The target was an MmcQ/YjbR family DNA-binding protein from Hamadaea.

Target sequence: MSDAQTARRLGLELPEAEDHSSAGFVQLRVRGKQFAWTFLDRAEPSGPREPEINVLAIRCTAADKQALLASDAEKFFTTDHYRGFPAILVRLAKVDDDELRELLIEGWRCQVPKKLAKEFDARHGA

Starting nanobody, numbered sequentially along the chain: QVQLVESGGGLVQAGGSLRLSCAASGSSDIFTRMGWYRQAPGKERELVAAILGDRLPLYADSVKGRFTISRDNAKNTVYLQMNSLKPEDTAVYYCNFGPLIDRGGGVEELDYWGKGTPVTVSS

Co-folded model of the target and the binder:
Amino acid sequence: MSDAQTARRLGLELPEAEDHSSAGFVQLRVRGKQFAWTFLDRAEPSGPREPEINVLAIRCTAADKQALLASDAEKFFTTDHYRGFPAILVRLAKVDDDELRELLIEGWRCQVPKKLAKEFDARHGA
Amino acid sequence: QVQLVESGGGLVQAGGSLRLSCAASGSSDIFTRMGWYRQAPGKERELVAAILGDRLPLYADSVKGRFTISRDNAKNTVYLQMNSLKPEDTAVYYCNFGPLIDRGGGVEELDYWGKGTPVTVSS
Repeated sequence: MSDAQTARRLGLELPEAEDHSSAGFVQLRVRGKQFAWTFLDRAEPSGPREPEINVLAIRCTAADKQALLASDAEKFFTTDHYRGFPAILVRLAKVDDDELRELLIEGWRCQVPKKLAKEFDARHGA
Repeated sequence: QVQLVESGGGLVQAGGSLRLSCAASGSSDIFTRMGWYRQAPGKERELVAAILGDRLPLYADSVKGRFTISRDNAKNTVYLQMNSLKPEDTAVYYCNFGPLIDRGGGVEELDYWGKGTPVTVSS
């Protein structure tokens, strides 16, 4: 349903979002903090990490991560490496663009001051 | 400091409906999660439904298609419409609010829970 190019486009609609992506790798930041990035999986314990182009990591709170994981294992997952890390792994092919947009907003919200988030909500929450 | 007031629980026959509500008072400015969890005797507390931000509803598989979560931001209130209730839905239902706050150099999540409202579904 969605893909990495769509994730990049939707995330860049957010206030002050910065594109640090490279060929095939999504990396989105706001105020120097990343809120979405291509998951890099390690095939062997000591080997190089390889990109999973259809898997996007999105910053989230611990409680939101637990709710996402409990809601749909086809869409949302984690790994041992990510277990205590404040991000959720999203299978982009399993989510639609509206779901992805909302996930990106929440990741961005984790990285911005409350004032900026409130200004965004006032323009888009009506 | 946030206080959560739950209402709408009770006893209902299988196939029936209940509507739970939970209002936050004394709340901070931003809520990133509003939701409902439940705990049956002898079981772990589990997700029922949550709304992340304004528009992303999440549901446990066991309630999809039967329960609907919604929020009213003007009232800082989350609702759970529970239709087609089954005896397996019997539990204490807890509302949960997760506001984010600024702490200067970063954003911190707080985590508030209601006291719980019992729901009993008779067969």

All structures and outcomes here were computed predictions, not measurements.

The first candidate swapped D to L at position 29 in the binder's CDR1 and R to Y at position 55 in CDR2. D29 had formed salt bridges with target K114 and K118, and R55 had rested against target E102. For this binder, predicted association was strongly disfavored relative to the starting design, which remained the baseline. Y55 still lay against E102, but L29 found no lasting contact. The lost charge pairing probably contributed, although the swaps were not separated.

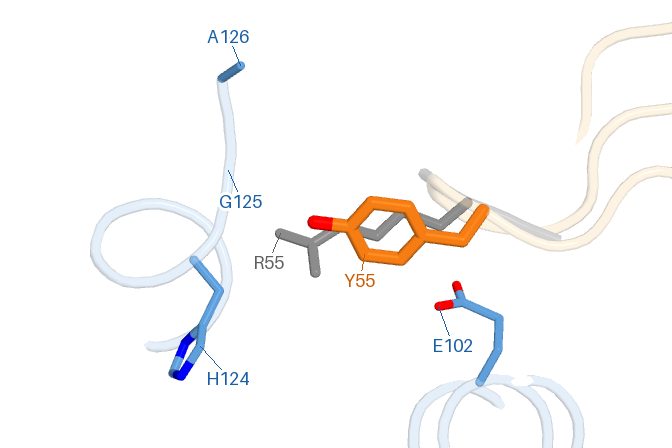
R to Y at position 55 near target E102 and H124, with the old side chain gray, the new one orange and target residues blue. Only one of the repeated predictions is pictured each time, with dashes for its possible hydrogen bonds; the description keeps to bonds found in a majority of the models.

The second candidate changed the same lysine-paired aspartate alone, D to Y at position 29. Its predicted affinity came out behind the baseline. Y29 made no stable contact, suggesting that a neutral ring did not make up for the salt bridges in this setting.

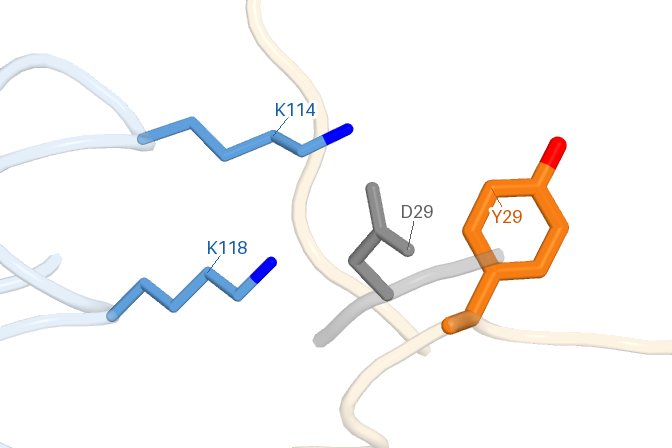
D to Y at position 29, with target K114 and K118.

Next came T to F at position 32 in CDR1, where threonine had grazed target E106 and R109. In the prediction, this swap seemed highly unfavorable to binding. The binder could not be placed reliably, so a lack of room for the large ring was only a possible explanation.

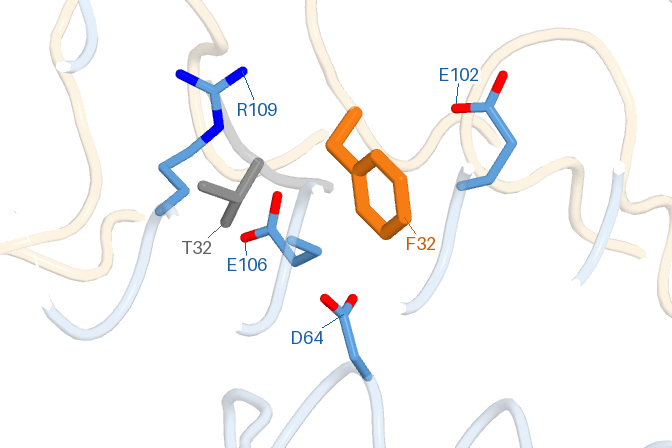
T to F at position 32, with target D64, E102, E106 and R109.

The fourth candidate combined I to T at position 30 in CDR1 with E to H at position 108 in CDR3. I30 had leaned on target K118, while E108 had no regular partner. Predicted association was favored over the baseline, and both swaps were carried forward. T30 only brushed target K118 and D121, H108 stayed unengaged, and binder D29 lost its salt bridge to K118. A small polar residue may have suited this charged patch, but the contacts did not explain the gain or show which swap supplied it.

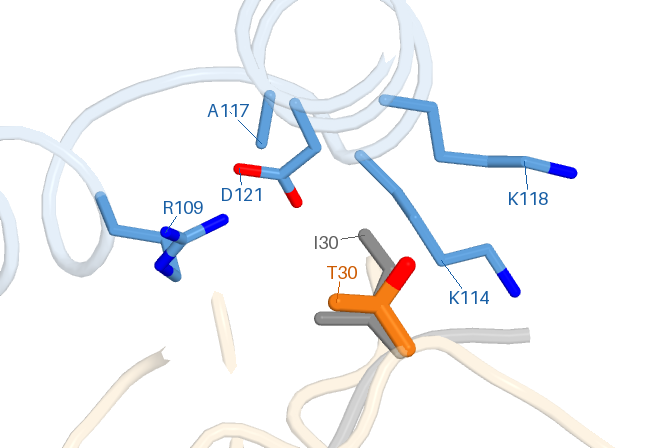
I to T at position 30, with target K114, K118 and D121.

The fifth candidate carried D to Y at position 29 and D to E at position 54 in CDR2. D29 had retained its salt bridge to target K114, and D54 had touched target A126 while sitting near the like-charged target D121. Modelled affinity came out ahead, and this candidate became the baseline. Y29 lay against K114, and E54 lightly touched target E102 and H124. Binder F31 gained contact with D121 and A126, while binder R55 traded a hydrogen bond to the H124 backbone for a salt bridge with E102. Relief of repulsion at position 54 may have helped. Tyrosine may also have cost less than before because the bridge to target K118 was already gone, but neither swap was isolated on this background.

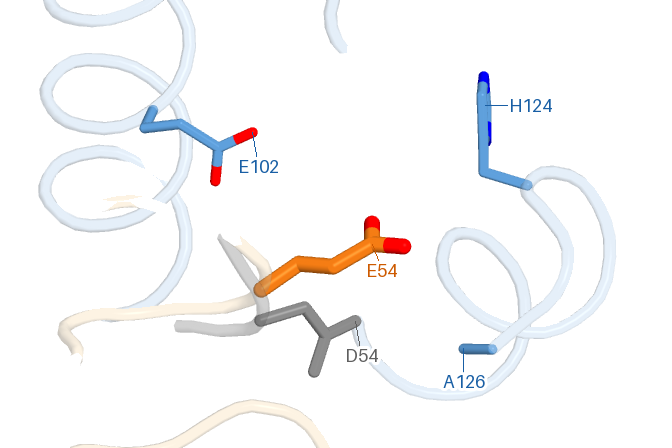
D to E at position 54, with target E102, H124 and A126.

The sixth candidate paired T to D at position 30 with L to F at position 100 in CDR3. In the current baseline, T30 hydrogen-bonded to target D121 and L100 rested on target R109. The pair appeared very unfavorable to predicted binding. The binder shifted, D30 merely skimmed target K118, and F100 held no contact. Binder F31 left target D121 and A126, and framework L47 left target A67. An acid near D121, extra bulk at position 100, or both could have been responsible.

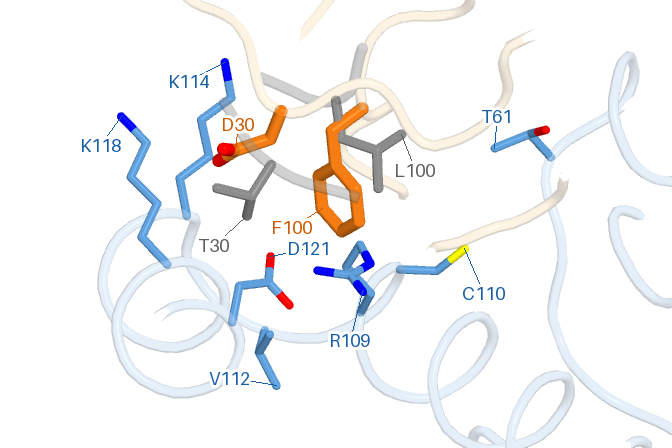
L to F at position 100 and T to D at position 30, with target R109, C110, K118 and D121.

Another candidate made the swaps F to L at position 31 in CDR1 and L to T at position 58 in CDR2. F31 had contacted target R109, D121 and A126, and L58 had nestled against target A67, L68 and S71. Computed association was heavily disfavored relative to the baseline. No dependable complex emerged. Both swaps reduced nonpolar surface, which may have weakened packing.

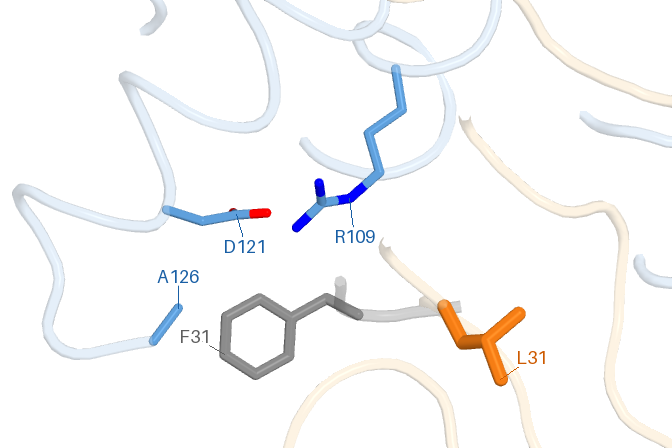
F to L at position 31, overlaid on the earlier design's pose, with target R109, D121 and A126.

The eighth candidate joined L to F at position 58 with E to T at position 109 in CDR3. L58 had occupied that same helical patch, while E109 had touched and hydrogen-bonded to target T61, close to the acidic target D64. Expected affinity fell far behind the baseline. The binding arrangement was left uncertain. The ring may have fitted the helix poorly, or threonine may have been too short to reach T61.

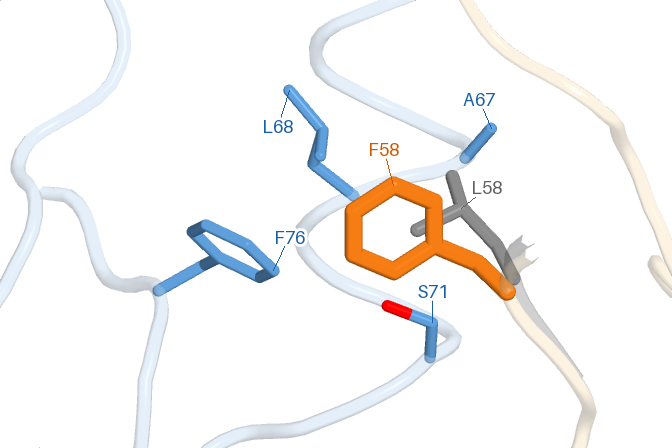
L to F at position 58, overlaid on the earlier design's pose, with target A67, L68, S71 and F76.

The ninth candidate swapped S to N at position 28 in CDR1, where serine had been in marginal contact with target K118. The swap seemed inconsequential for predicted binding and was not kept. N28 had no consistent partner, as might be expected at the edge of an interface.

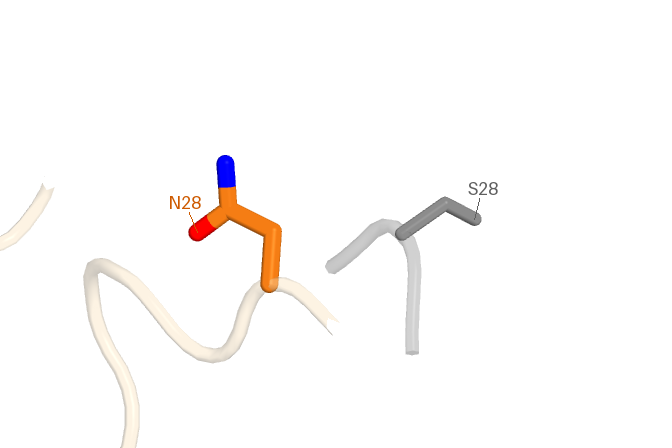
S to N at position 28, with the old binder overlaid on the new pose and no target residue near enough to draw.

Then came R to H at position 55, replacing an arginine that both lay against target E102 and formed a salt bridge with it. Predicted association was on par with the baseline, which stayed in place. H55 only grazed E102, while binder R33 gained contact with target A63. The salt bridge apparently added little, or the new contact offset its loss.

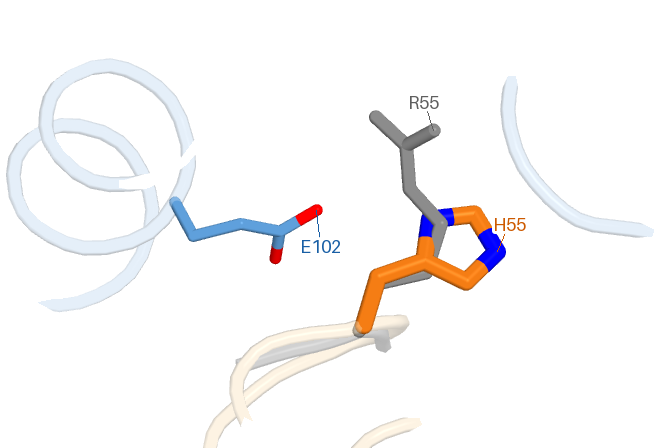
R to H at position 55, with target E102.

The eleventh candidate altered CDR2 with L to I at position 52 and Y to K at position 59. L52 had sat against target D64 and L68, and Y59 had just reached target S71. Computed affinity trailed the baseline. I52 kept those partners and added target E106, and K59 still skimmed S71. Binder R33 gained target A63, while binder F31 lost target A126. These contacts did not account for the decline.

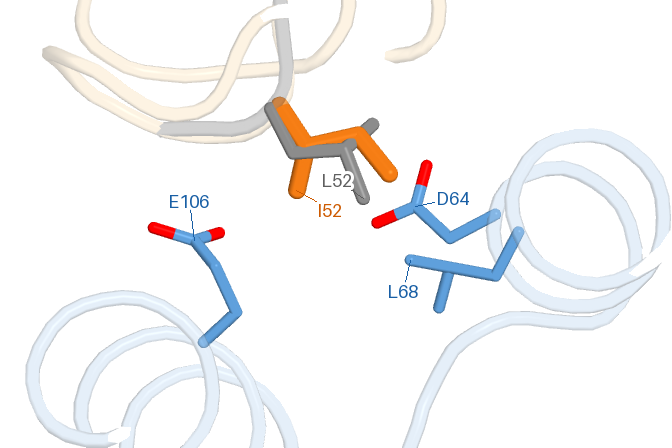
L to I at position 52, with target D64, L68 and E106.

The twelfth candidate combined R to P at position 55 with L to M at position 58. R55 had paired with target E102, and L58 had covered target A67, L68 and S71. Together the swaps looked strongly unfavorable to modelled binding. No trustworthy placement was found. Proline may have distorted CDR2, or flexible methionine may have fitted less snugly than leucine.

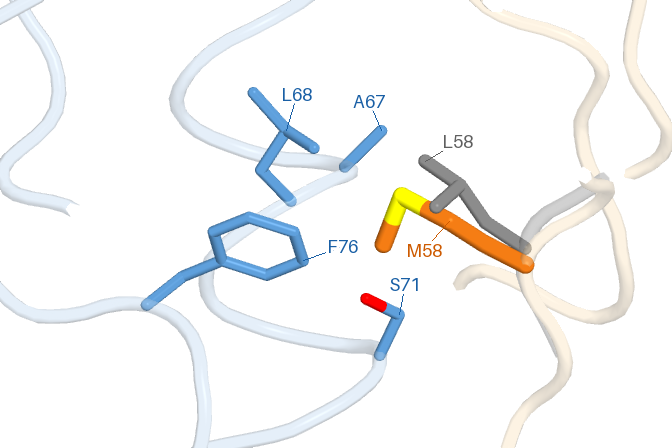
L to M at position 58, overlaid on the earlier design's pose, with target A67, L68, S71 and F76.

The next candidate swapped S to G at position 28, removing the side chain that had brushed target K118. Predicted association was level with the baseline, and serine was retained. The G28 backbone hydrogen-bonded to target K114, while binder F31 lost target D121 and A126. These changes either balanced out or mattered little.

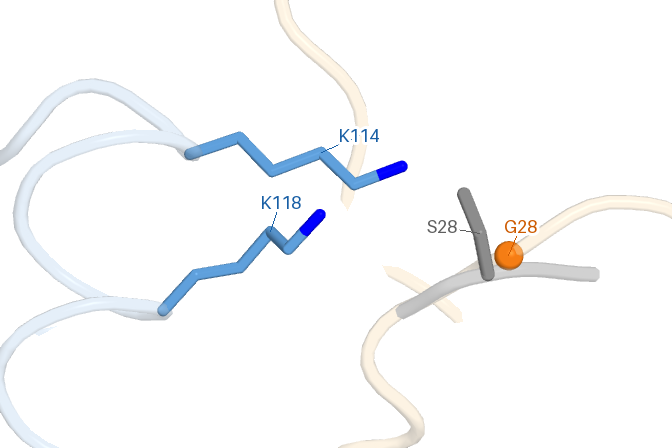
S to G at position 28, with target K114 and K118.

The fourteenth candidate carried T to R at position 30 and L to K at position 52. T30 had hydrogen-bonded to target D121, and L52 had contacted target D64 and L68. Predicted affinity came out far behind the baseline. The complex could not be modelled with confidence. Although both new bases had acids nearby, placing lysine's charge against nonpolar L68 may have been costly, as may arginine's bulk.

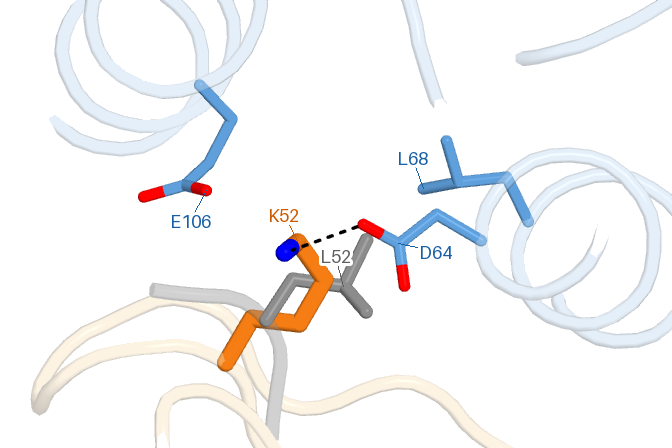
L to K at position 52, with target D64, L68 and E106.

The fifteenth candidate swapped E to L at position 54, where glutamate had lightly touched target E102 and H124. This seemed very unfavorable to computed binding. The binder moved, and L54 only grazed target H124 and G125. Binder F31 lost target D121 and A126, and binder D102 lost target P113. Since both aspartate and glutamate had been accommodated here, a polar or acidic residue may have helped orient the loop despite making little contact.

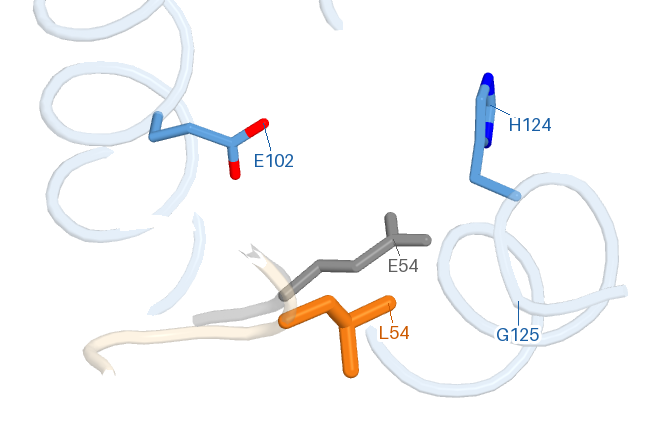
E to L at position 54, with target E102, H124 and G125.

The sixteenth candidate swapped P to V at position 99 in CDR3, where proline had made no sustained contact with the target. Predicted association was favored over the baseline, and the swap was kept. V99 did not engage the target either, and binder F31 lost target D121 and A126, so the contacts did not explain the gain. Releasing proline's backbone constraint may have let CDR3 settle more comfortably.

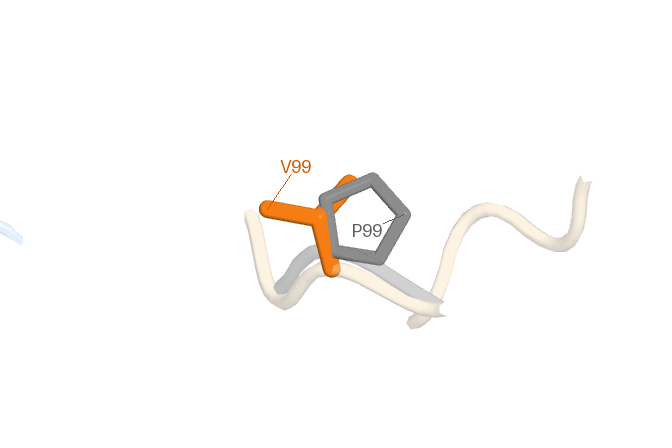
P to V at position 99, with no target residue near enough to draw.

That candidate was the best overall, with a confidently modelled interface and predicted binding far better than at the start. It carried D to Y at position 29, I to T at position 30, D to E at position 54, P to V at position 99 and E to H at position 108.

Final sequence: QVQLVESGGGLVQAGGSLRLSCAASGSSYTFTRMGWYRQAPGKERELVAAILGERLPLYADSVKGRFTISRDNAKNTVYLQMNSLKPEDTAVYYCNFGVLIDRGGGVHELDYWGKGTPVTVSS

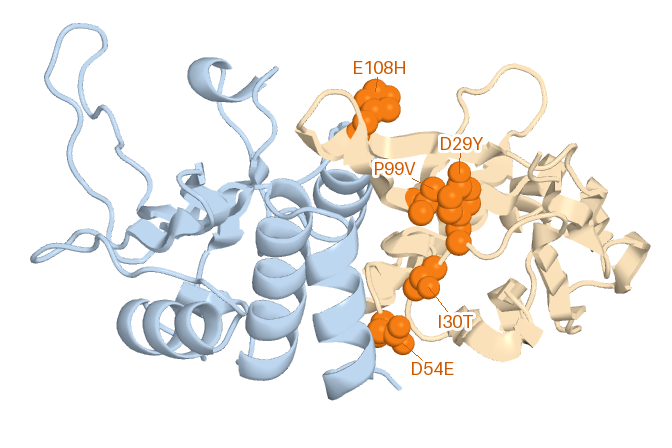
The whole final complex, with the target pale blue, the binder pale orange and side chains that differ from the start as orange spheres.

The predictions favored a binder that kept its leucines against the target's helices: L47 on target A67, A70 and S71, L52 on target D64 and L68, L56 on target E99, E102 and L103, and L58 on target A67, L68 and S71. In CDR3, aliphatic L100 and V107 met target C110, with L100 also on target R109. Polar contacts completed the interface. Binder R33 and K64 formed salt bridges with target D64 and D72, respectively, binder D102 hydrogen-bonded to the backbone of target K114, and binder E109 to target T61. Binder positions 33, 47, 56, 64, 102 and 107 were never varied, so their case rested on modelled contacts alone.

The predicted gains came from outside this core, and favored valine over proline at binder position 99 and, as parts of paired swaps, threonine at 30 and glutamate at 54. Position 28 was tolerant, histidine could stand in at 55, and binder F31's contacts with target D121 and A126 appeared dispensable. The predictions argued against phenylalanine at 32, leucine at 54, and removing binder D29 while it bridged both target lysines. They also disfavored every candidate that replaced binder L52, L58 or L100, even conservatively, though each of those carried a second swap that could have shared the blame.